# A minibinder against rubrerythrin

The starting design is a 64-residue minibinder that lays two helices and a following loop against a largely helical surface of bacterial rubrerythrin. Every structure and binding outcome described here is a computer prediction, and none has been measured.

Target sequence: MPIVFNAAEAFEMAQQIERNGARFYRKAADSNPAEASFLRQLADQEDEHLATFTELKNALPDRASESTAHDPDGEGSLYLQAIASGYVFDPKRDPSAILAGNETFQQIATTAIGLEKDSIVFYSGLKIVTLQQLGRDKLDLIIAEELQHIAWLSQKLDSK

Starting design: QKSAKDALLELALFFHENFDNLSPEEERKFFKLFFRFIKKHGLENFTVDDLEEFKKSFEEAIKQ

Predicted complex (target, then binder):
Amino acid sequence: MPIVFNAAEAFEMAQQIERNGARFYRKAADSNPAEASFLRQLADQEDEHLATFTELKNALPDRASESTAHDPDGEGSLYLQAIASGYVFDPKRDPSAILAGNETFQQIATTAIGLEKDSIVFYSGLKIVTLQQLGRDKLDLIIAEELQHIAWLSQKLDSK
Amino acid sequence: QKSAKDALLELALFFHENFDNLSPEEERKFFKLFFRFIKKHGLENFTVDDLEEFKKSFEEAIKQ
Repeated sequence: MPIVFNAAEAFEMAQQIERNGARFYRKAADSNPAEASFLRQLADQEDEHLATFTELKNALPDRASESTAHDPDGEGSLYLQAIASGYVFDPKRDPSAILAGNETFQQIATTAIGLEKDSIVFYSGLKIVTLQQLGRDKLDLIIAEELQHIAWLSQKLDSK
Repeated sequence: QKSAKDALLELALFFHENFDNLSPEEERKFFKLFFRFIKKHGLENFTVDDLEEFKKSFEEAIKQ
């Protein structure tokens, strides 16, 4: 079933992505004592991103003004729909559900890097439906932080 | 061997890095070319070469 994203729905998807990420990292931390502090730090940052997306969603003007300013033909919404179609990733699927509790840190970090890459792909397109410069700056910061997560996870994989 | 997901990430980062320099019309050109390209190749079959072809086509389109 095709999903047509307006700005509110796009931010709701971003909230779900961050909620799923925090749940994934906390579940992984529960079964990986050596890395639990690091994994919980990542989960805490995902919670901060969730709060930011909640603020951005709550700051949206009436829906009619959104369609004329930054996505007049709906191309940004169609891009987000294609990305969230299930071929690239399915944001409705909870990635923590795949954790059995016996994964190595290498398995956790590899999965986490994939999830972080998916979020960056989605958030880059989300800039189109973000109606104000301050909100775009906040989104840029979130994207930079997700890239930092990939860097930290990759560094830990290289050190093992 | 780069995956379709990695190729899509590179495209997304290319867009992100250039977004503030695009006019609304150039943004629309990006997405129209993107949908043409995805229809031709499919999201699951995206390669590094396909990404480079798309970036080149977009760069040419905005120069006109």

The binder ends at position 64, so all higher residue numbers belong to the target. Binder helix 1 runs along target I120, V121 and S124, with K5 and D6 forming salt bridges to target D118 and K117. Helix 2 presents F31, F34 and F35 to target Y79, and the loop places L43 and E44 near target Y87. Each mutant is built from, and compared with, the best design so far, called the template.

## Helix 1 and the surface around target V121

The first mutant combines Q1N and L9F. Q1 has no steady contact with the target, while L9 rests on target K117, I120 and V121. Predicted binding is improved, and both substitutions enter the template. N1 just grazes target Y87, and F9 keeps the leucine's partners. Nearby, K5 gains a hydrogen bond to the backbone of target V88, and L13 loses target I120. A broad ring may cover this greasy patch better, although the two substitutions cannot be credited separately.

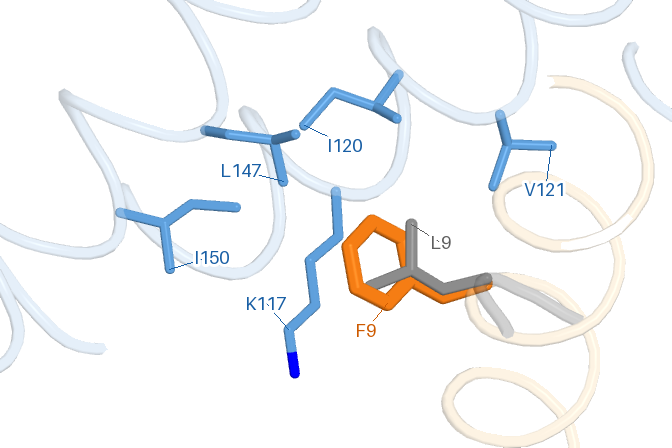
L9F beside target K117, I120 and V121, with the old side chain in gray, the new one in orange and target residues in blue. Here and below, any dashes link polar atoms that lie close in one sampled model; some don't hold up in repeat predictions, and the text doesn't count them.

Next come A12I and D20L. The small A12 sits against target V121, and D20 lies near the like-charged target D140. Predicted affinity is far lower, and the template stays. The model cannot place this mutant with confidence, so there are no new contacts to read. Removing a charge repulsion ought to be harmless, which casts suspicion on position 12: a branched side chain where only a methyl group fitted could hold the helix off the target.

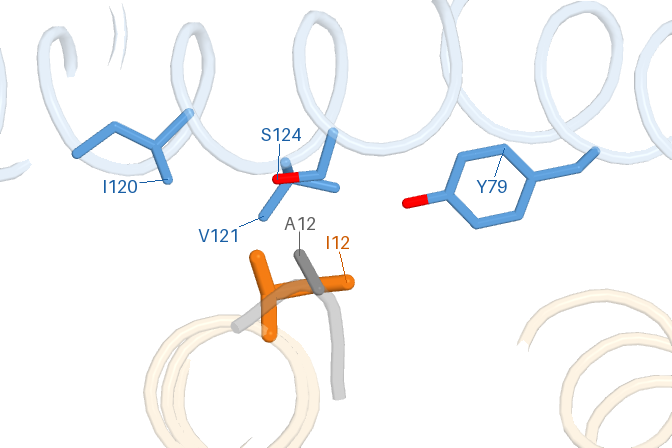
A12I with target Y79, I120, V121 and S124.

A4I, L8M and F30L are made together. Of the old residues, only L8 steadily touches the target, at V88 and V121. Predicted binding is essentially unchanged, and none is kept. I4 reaches target Y87, M8 extends to target Y79 and I83, and L30 stays out of contact. Binder F46 also engages target Y87 and V88, but F31 and F35 lose Y79 and F15 loses S124. The gains and losses may simply cancel.

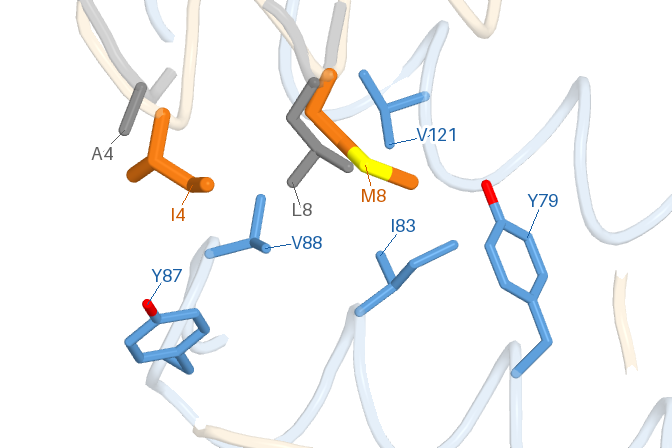
L8M and A4I among target Y79, I83, Y87, V88 and V121.

Another mutant pairs A12L, at the target V121 contact, with F15L, which replaces a ring lying on target S124. It comes out far behind in the prediction and is discarded. No reliable pose emerges. Both mutants that enlarge A12 fare badly, which suggests a tight space, but each carries a second substitution, and losing the F15 ring could also matter here.

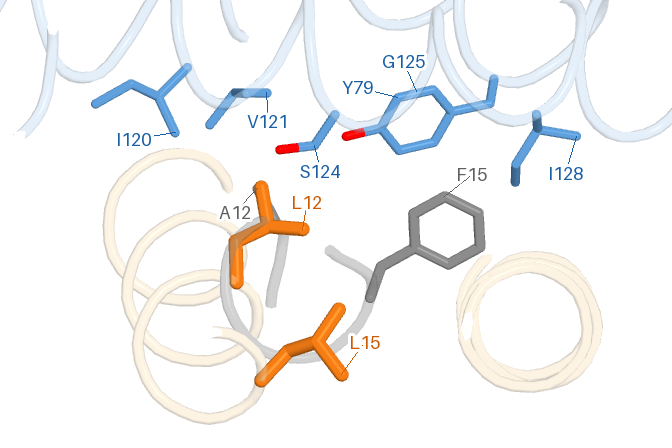
A12L and F15L facing target I120, V121, S124 and I128.

## Contacts across both helices and the loop

D6S, F31Y and F34S alter both helices at once. D6 forms a salt bridge with target K117, F31 touches target Y79 and I128, and F34 also leans on Y79. Computed binding goes down, so the template is retained. The placement is too uncertain to interpret. Plausible costs include the missing charge pair, a hydroxyl pushed into a nonpolar contact and the loss of a ring beside Y79, and this mutant cannot distinguish them.

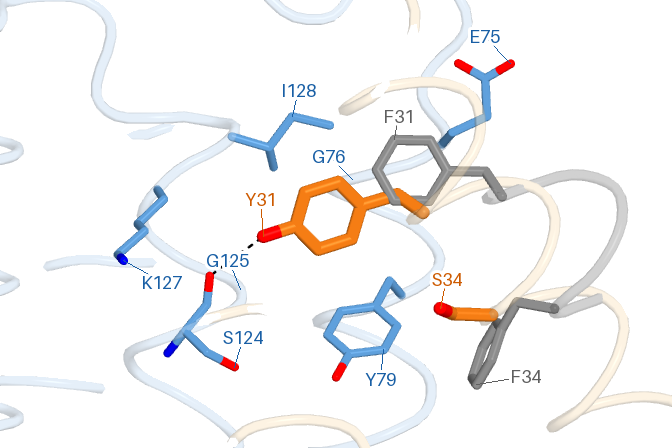
F31Y and F34S near target E75, Y79 and I128.

In the loop, E44I replaces a glutamate that lies against target Y87. The mutant is less likely to bind, by the model, and is set aside. I44 touches the same tyrosine, so the contacts do not explain the drop. Perhaps this loop position suits a polar side chain that can remain partly in water.

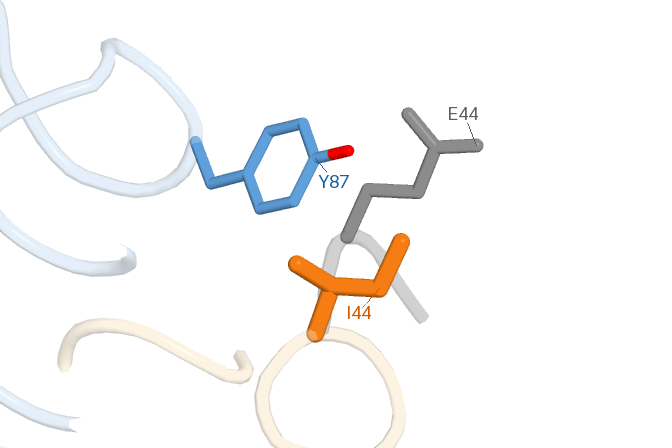
E44I next to target Y87.

Back on helix 1, H16I changes a histidine that meets target D140 and I143. Predicted affinity is about the same, and the template keeps H16. Isoleucine holds on to I143 and trades D140 for target S124. The imidazole therefore seems dispensable, with a nonpolar side chain serving about equally well.

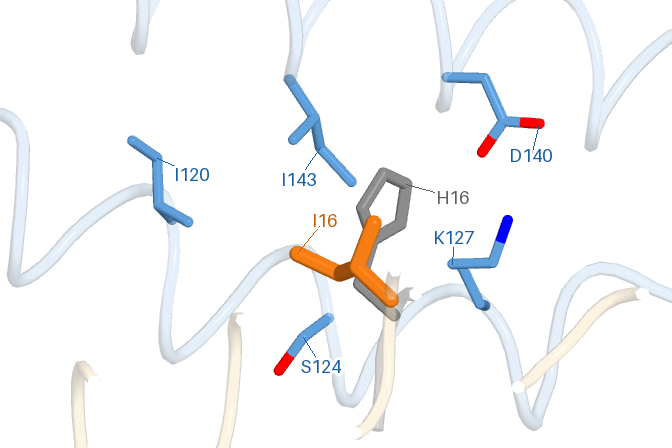
H16I among target S124, D140 and I143.

F9V and F15I exchange two rings for smaller, branched side chains. F9 covers target K117, I120 and V121, and F15 contacts target S124. Predicted binding is reduced, and neither is adopted. The model offers no dependable arrangement for the complex. Both substitutions remove packing surface, and side chains that branch at the beta carbon are less comfortable in helices, so either could be responsible.

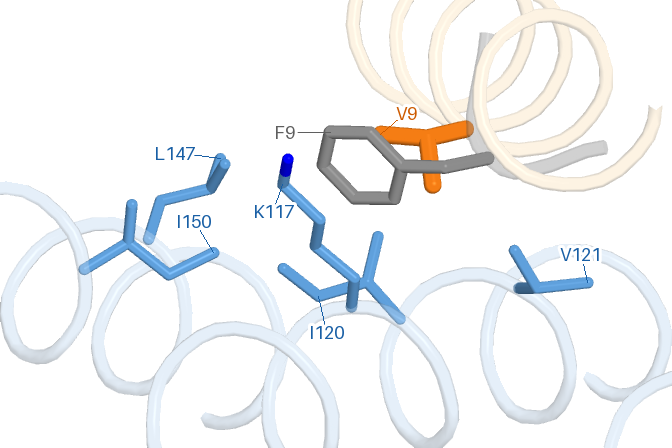
F9V with target K117, I120, V121, L147 and I150.

E44F puts a ring in place of the glutamate beside target Y87. Predicted affinity is lower, and E44 remains. F44 touches both Y87 and target V88, so an added contact is no guarantee of a better prediction. With both isoleucine and phenylalanine falling behind, the glutamate's charge or its effect on the loop may matter more than its packing.

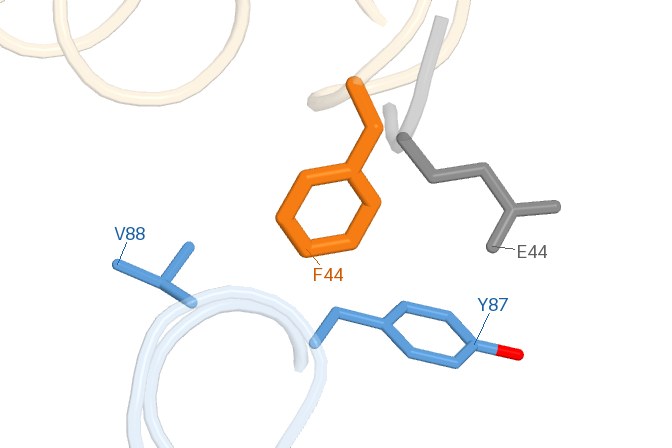
E44F against target Y87 and V88.

The following mutant carries F30L and L43R. F30 has no steady target partner, whereas L43 sits on target A82. This pair comes out behind in the prediction and is dropped. L30 again makes no lasting contact, and R43 moves to target Y87. Along helix 1, A12 gains a backbone hydrogen bond to target S124, but K5 loses its bond to V88, F9 loses V121 and F15 loses S124. Since F30L also appeared in a neutral mutant, the likelier cause is a charged arginine on a nonpolar patch.

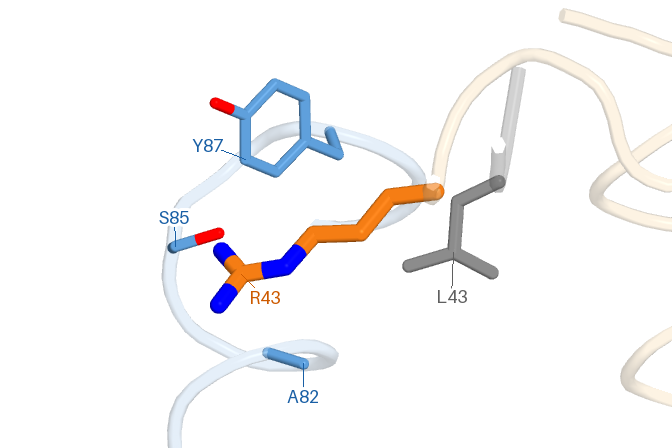
L43R near target A82, S85 and Y87.

## Around target D118, E75 and K127

K5R and F35N are tried together. K5 pairs with target D118, lies against V88 and hydrogen-bonds to its backbone, while F35 rests on target L78 and Y79. Computed binding goes up, and both join the template. R5 keeps the salt bridge and the V88 packing, and now hydrogen-bonds to the backbone of target G114. N35 still touches L78 and hydrogen-bonds to target E75, including its backbone, while L8 loses V88. Both new side chains offer several hydrogen-bond donors to nearby oxygens, and either could account for the gain.

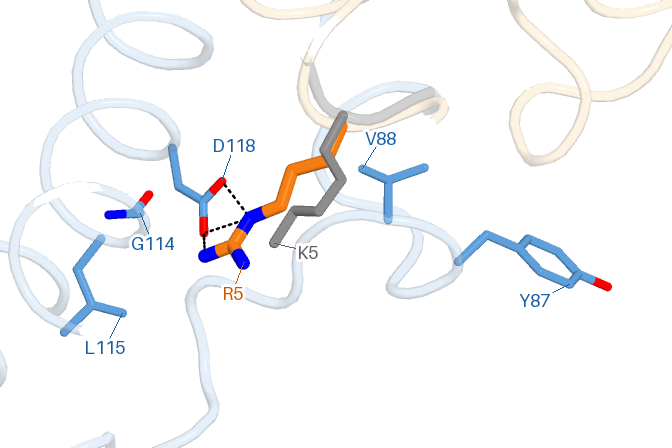
K5R beside target V88, G114 and D118.

R5E then reverses the charge of the residue that engages target V88, G114 and D118. Predicted binding is reduced, so R5 stays. E5 loses these interactions and leaves a negative charge near D118. F9 shifts from target V121 toward L147 and I150, and A12 picks up I120, evidently without making up the difference. As a single substitution, this is good evidence that position 5 favors a positive partner for D118.

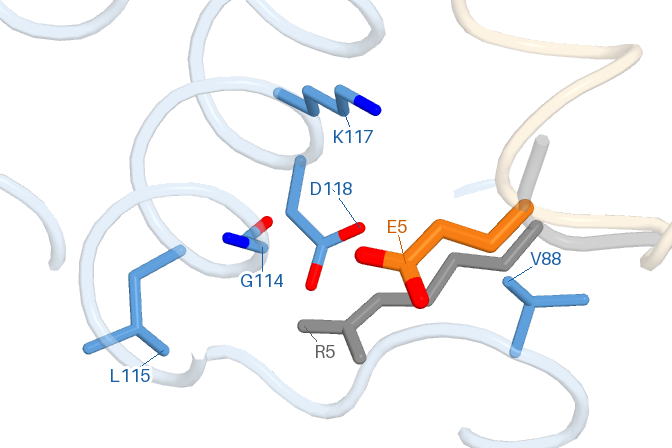
R5E near target V88, G114 and D118.

At the other end of helix 1, F19S removes a ring lying against target K127 and R136. This mutant is more likely to bind, by the model, and becomes the template. S19 forms a hydrogen bond to K127, while H16 loses its own. L8 regains target V88, and F9 trades V121 for L147 and I150. A small polar residue probably suits these charged neighbors better than a bulky ring, and may let the helix settle differently.

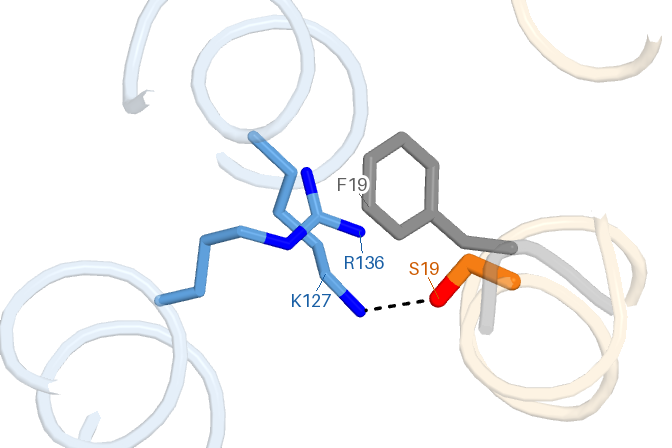
F19S with target K127 and R136.

## Around target Y79 and the D71 loop

L11F, H16L and R28L arrive as a set. L11 has no steady target contact, H16 touches target D140 and I143, and R28 lies on target P72 and forms a salt bridge with D73. Predicted affinity is higher, and all three are carried forward. F11 reaches target Y79, L16 keeps I143, and L28 settles against target D71 and I128. Some contacts go, including the A12 backbone bond to S124 and L13's hold on L147. Added nonpolar packing is a reasonable explanation, but no single substitution can claim it.

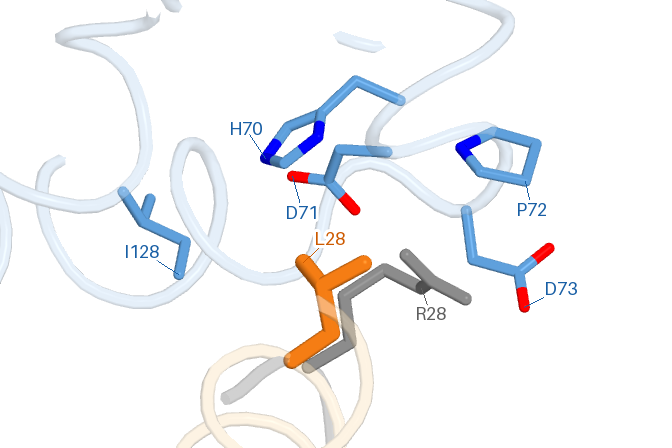
R28L among target D71, P72, D73 and I128.

F34W enlarges a ring that lies against target Y79. Computed binding goes down, and F34 is kept. Tryptophan finds no partner beyond Y79, and binder L43 loses target I83. The larger ring may crowd this corner enough to displace the loop.

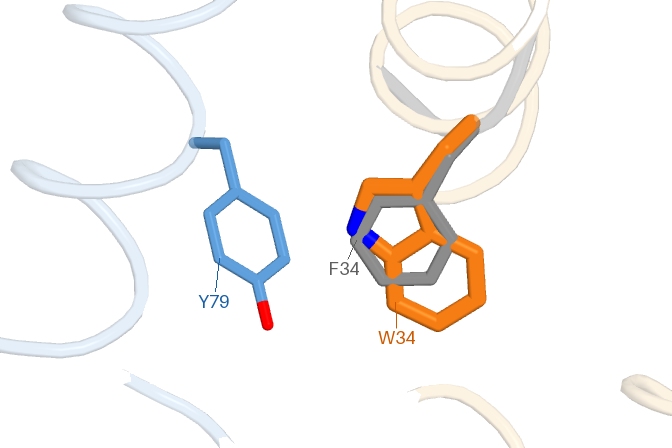
F34W against target Y79.

L28R is combined with K32R. L28 touches target D71 and I128, and K32 lies along target E75. The mutant comes out about level in the prediction, leaving the template as it is. R28 touches target P72 without restoring its earlier salt bridge, while R32 pairs with target D73 and E75. These charge pairs may offset the lost leucine packing, or neither position may matter much.

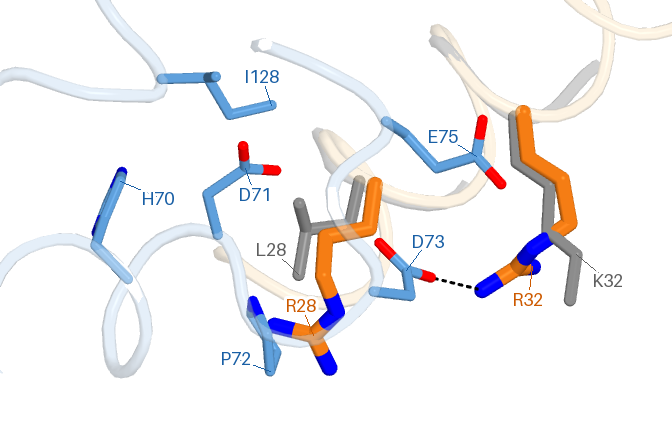
L28R and K32R near target D71, P72, D73, E75 and I128.

## The complex as a whole

The best design carries Q1N, K5R, L9F, L11F, H16L, F19S, R28L and F35N. Its predicted binding is far better than that of the starting design, and its interface is modelled with confidence.

Final design: NKSARDALFEFALFFLENSDNLSPEEELKFFKLFNRFIKKHGLENFTVDDLEEFKKSFEEAIKQ

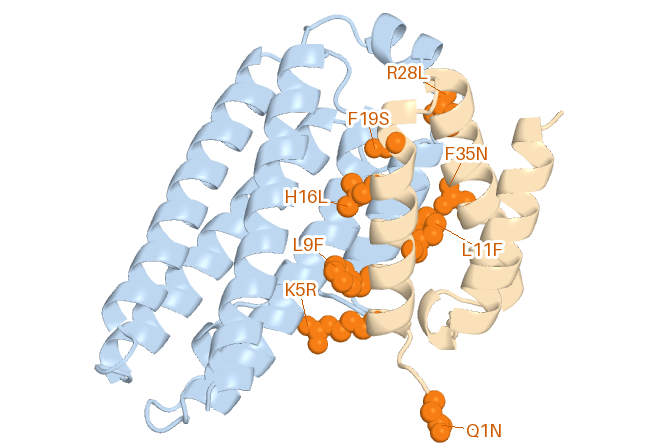
The final complex, with the target in pale blue, the binder in pale orange and side chains that differ from the start as orange spheres.

The predictions favor a nonpolar center built around a small residue. Binder A12 fits against target I120 and V121, flanked by L8 on I83, V88 and V121, F9 on K117, I120, L147 and I150, and F15 on S124 and K127. F11, F31 and F34 gather around target Y79, and L43 covers A82, I83 and V88. Positions 16 and 28 appear more tolerant.

At the edges, the model prefers matched polar groups: a positive residue at 5 for target D118, a small hydrogen-bonding residue at 19 for K127 and, less certainly, asparagine at 35 for E75. Binder E27 also pairs with target R136.

The clearest things to avoid, according to the predictions, are a negative charge at 5, tryptophan at 34, and isoleucine or phenylalanine in place of E44. Mutants with several substitutions also argue, more tentatively, against enlarging A12, shrinking the rings at 9, 15 and 34, or putting arginine at 43.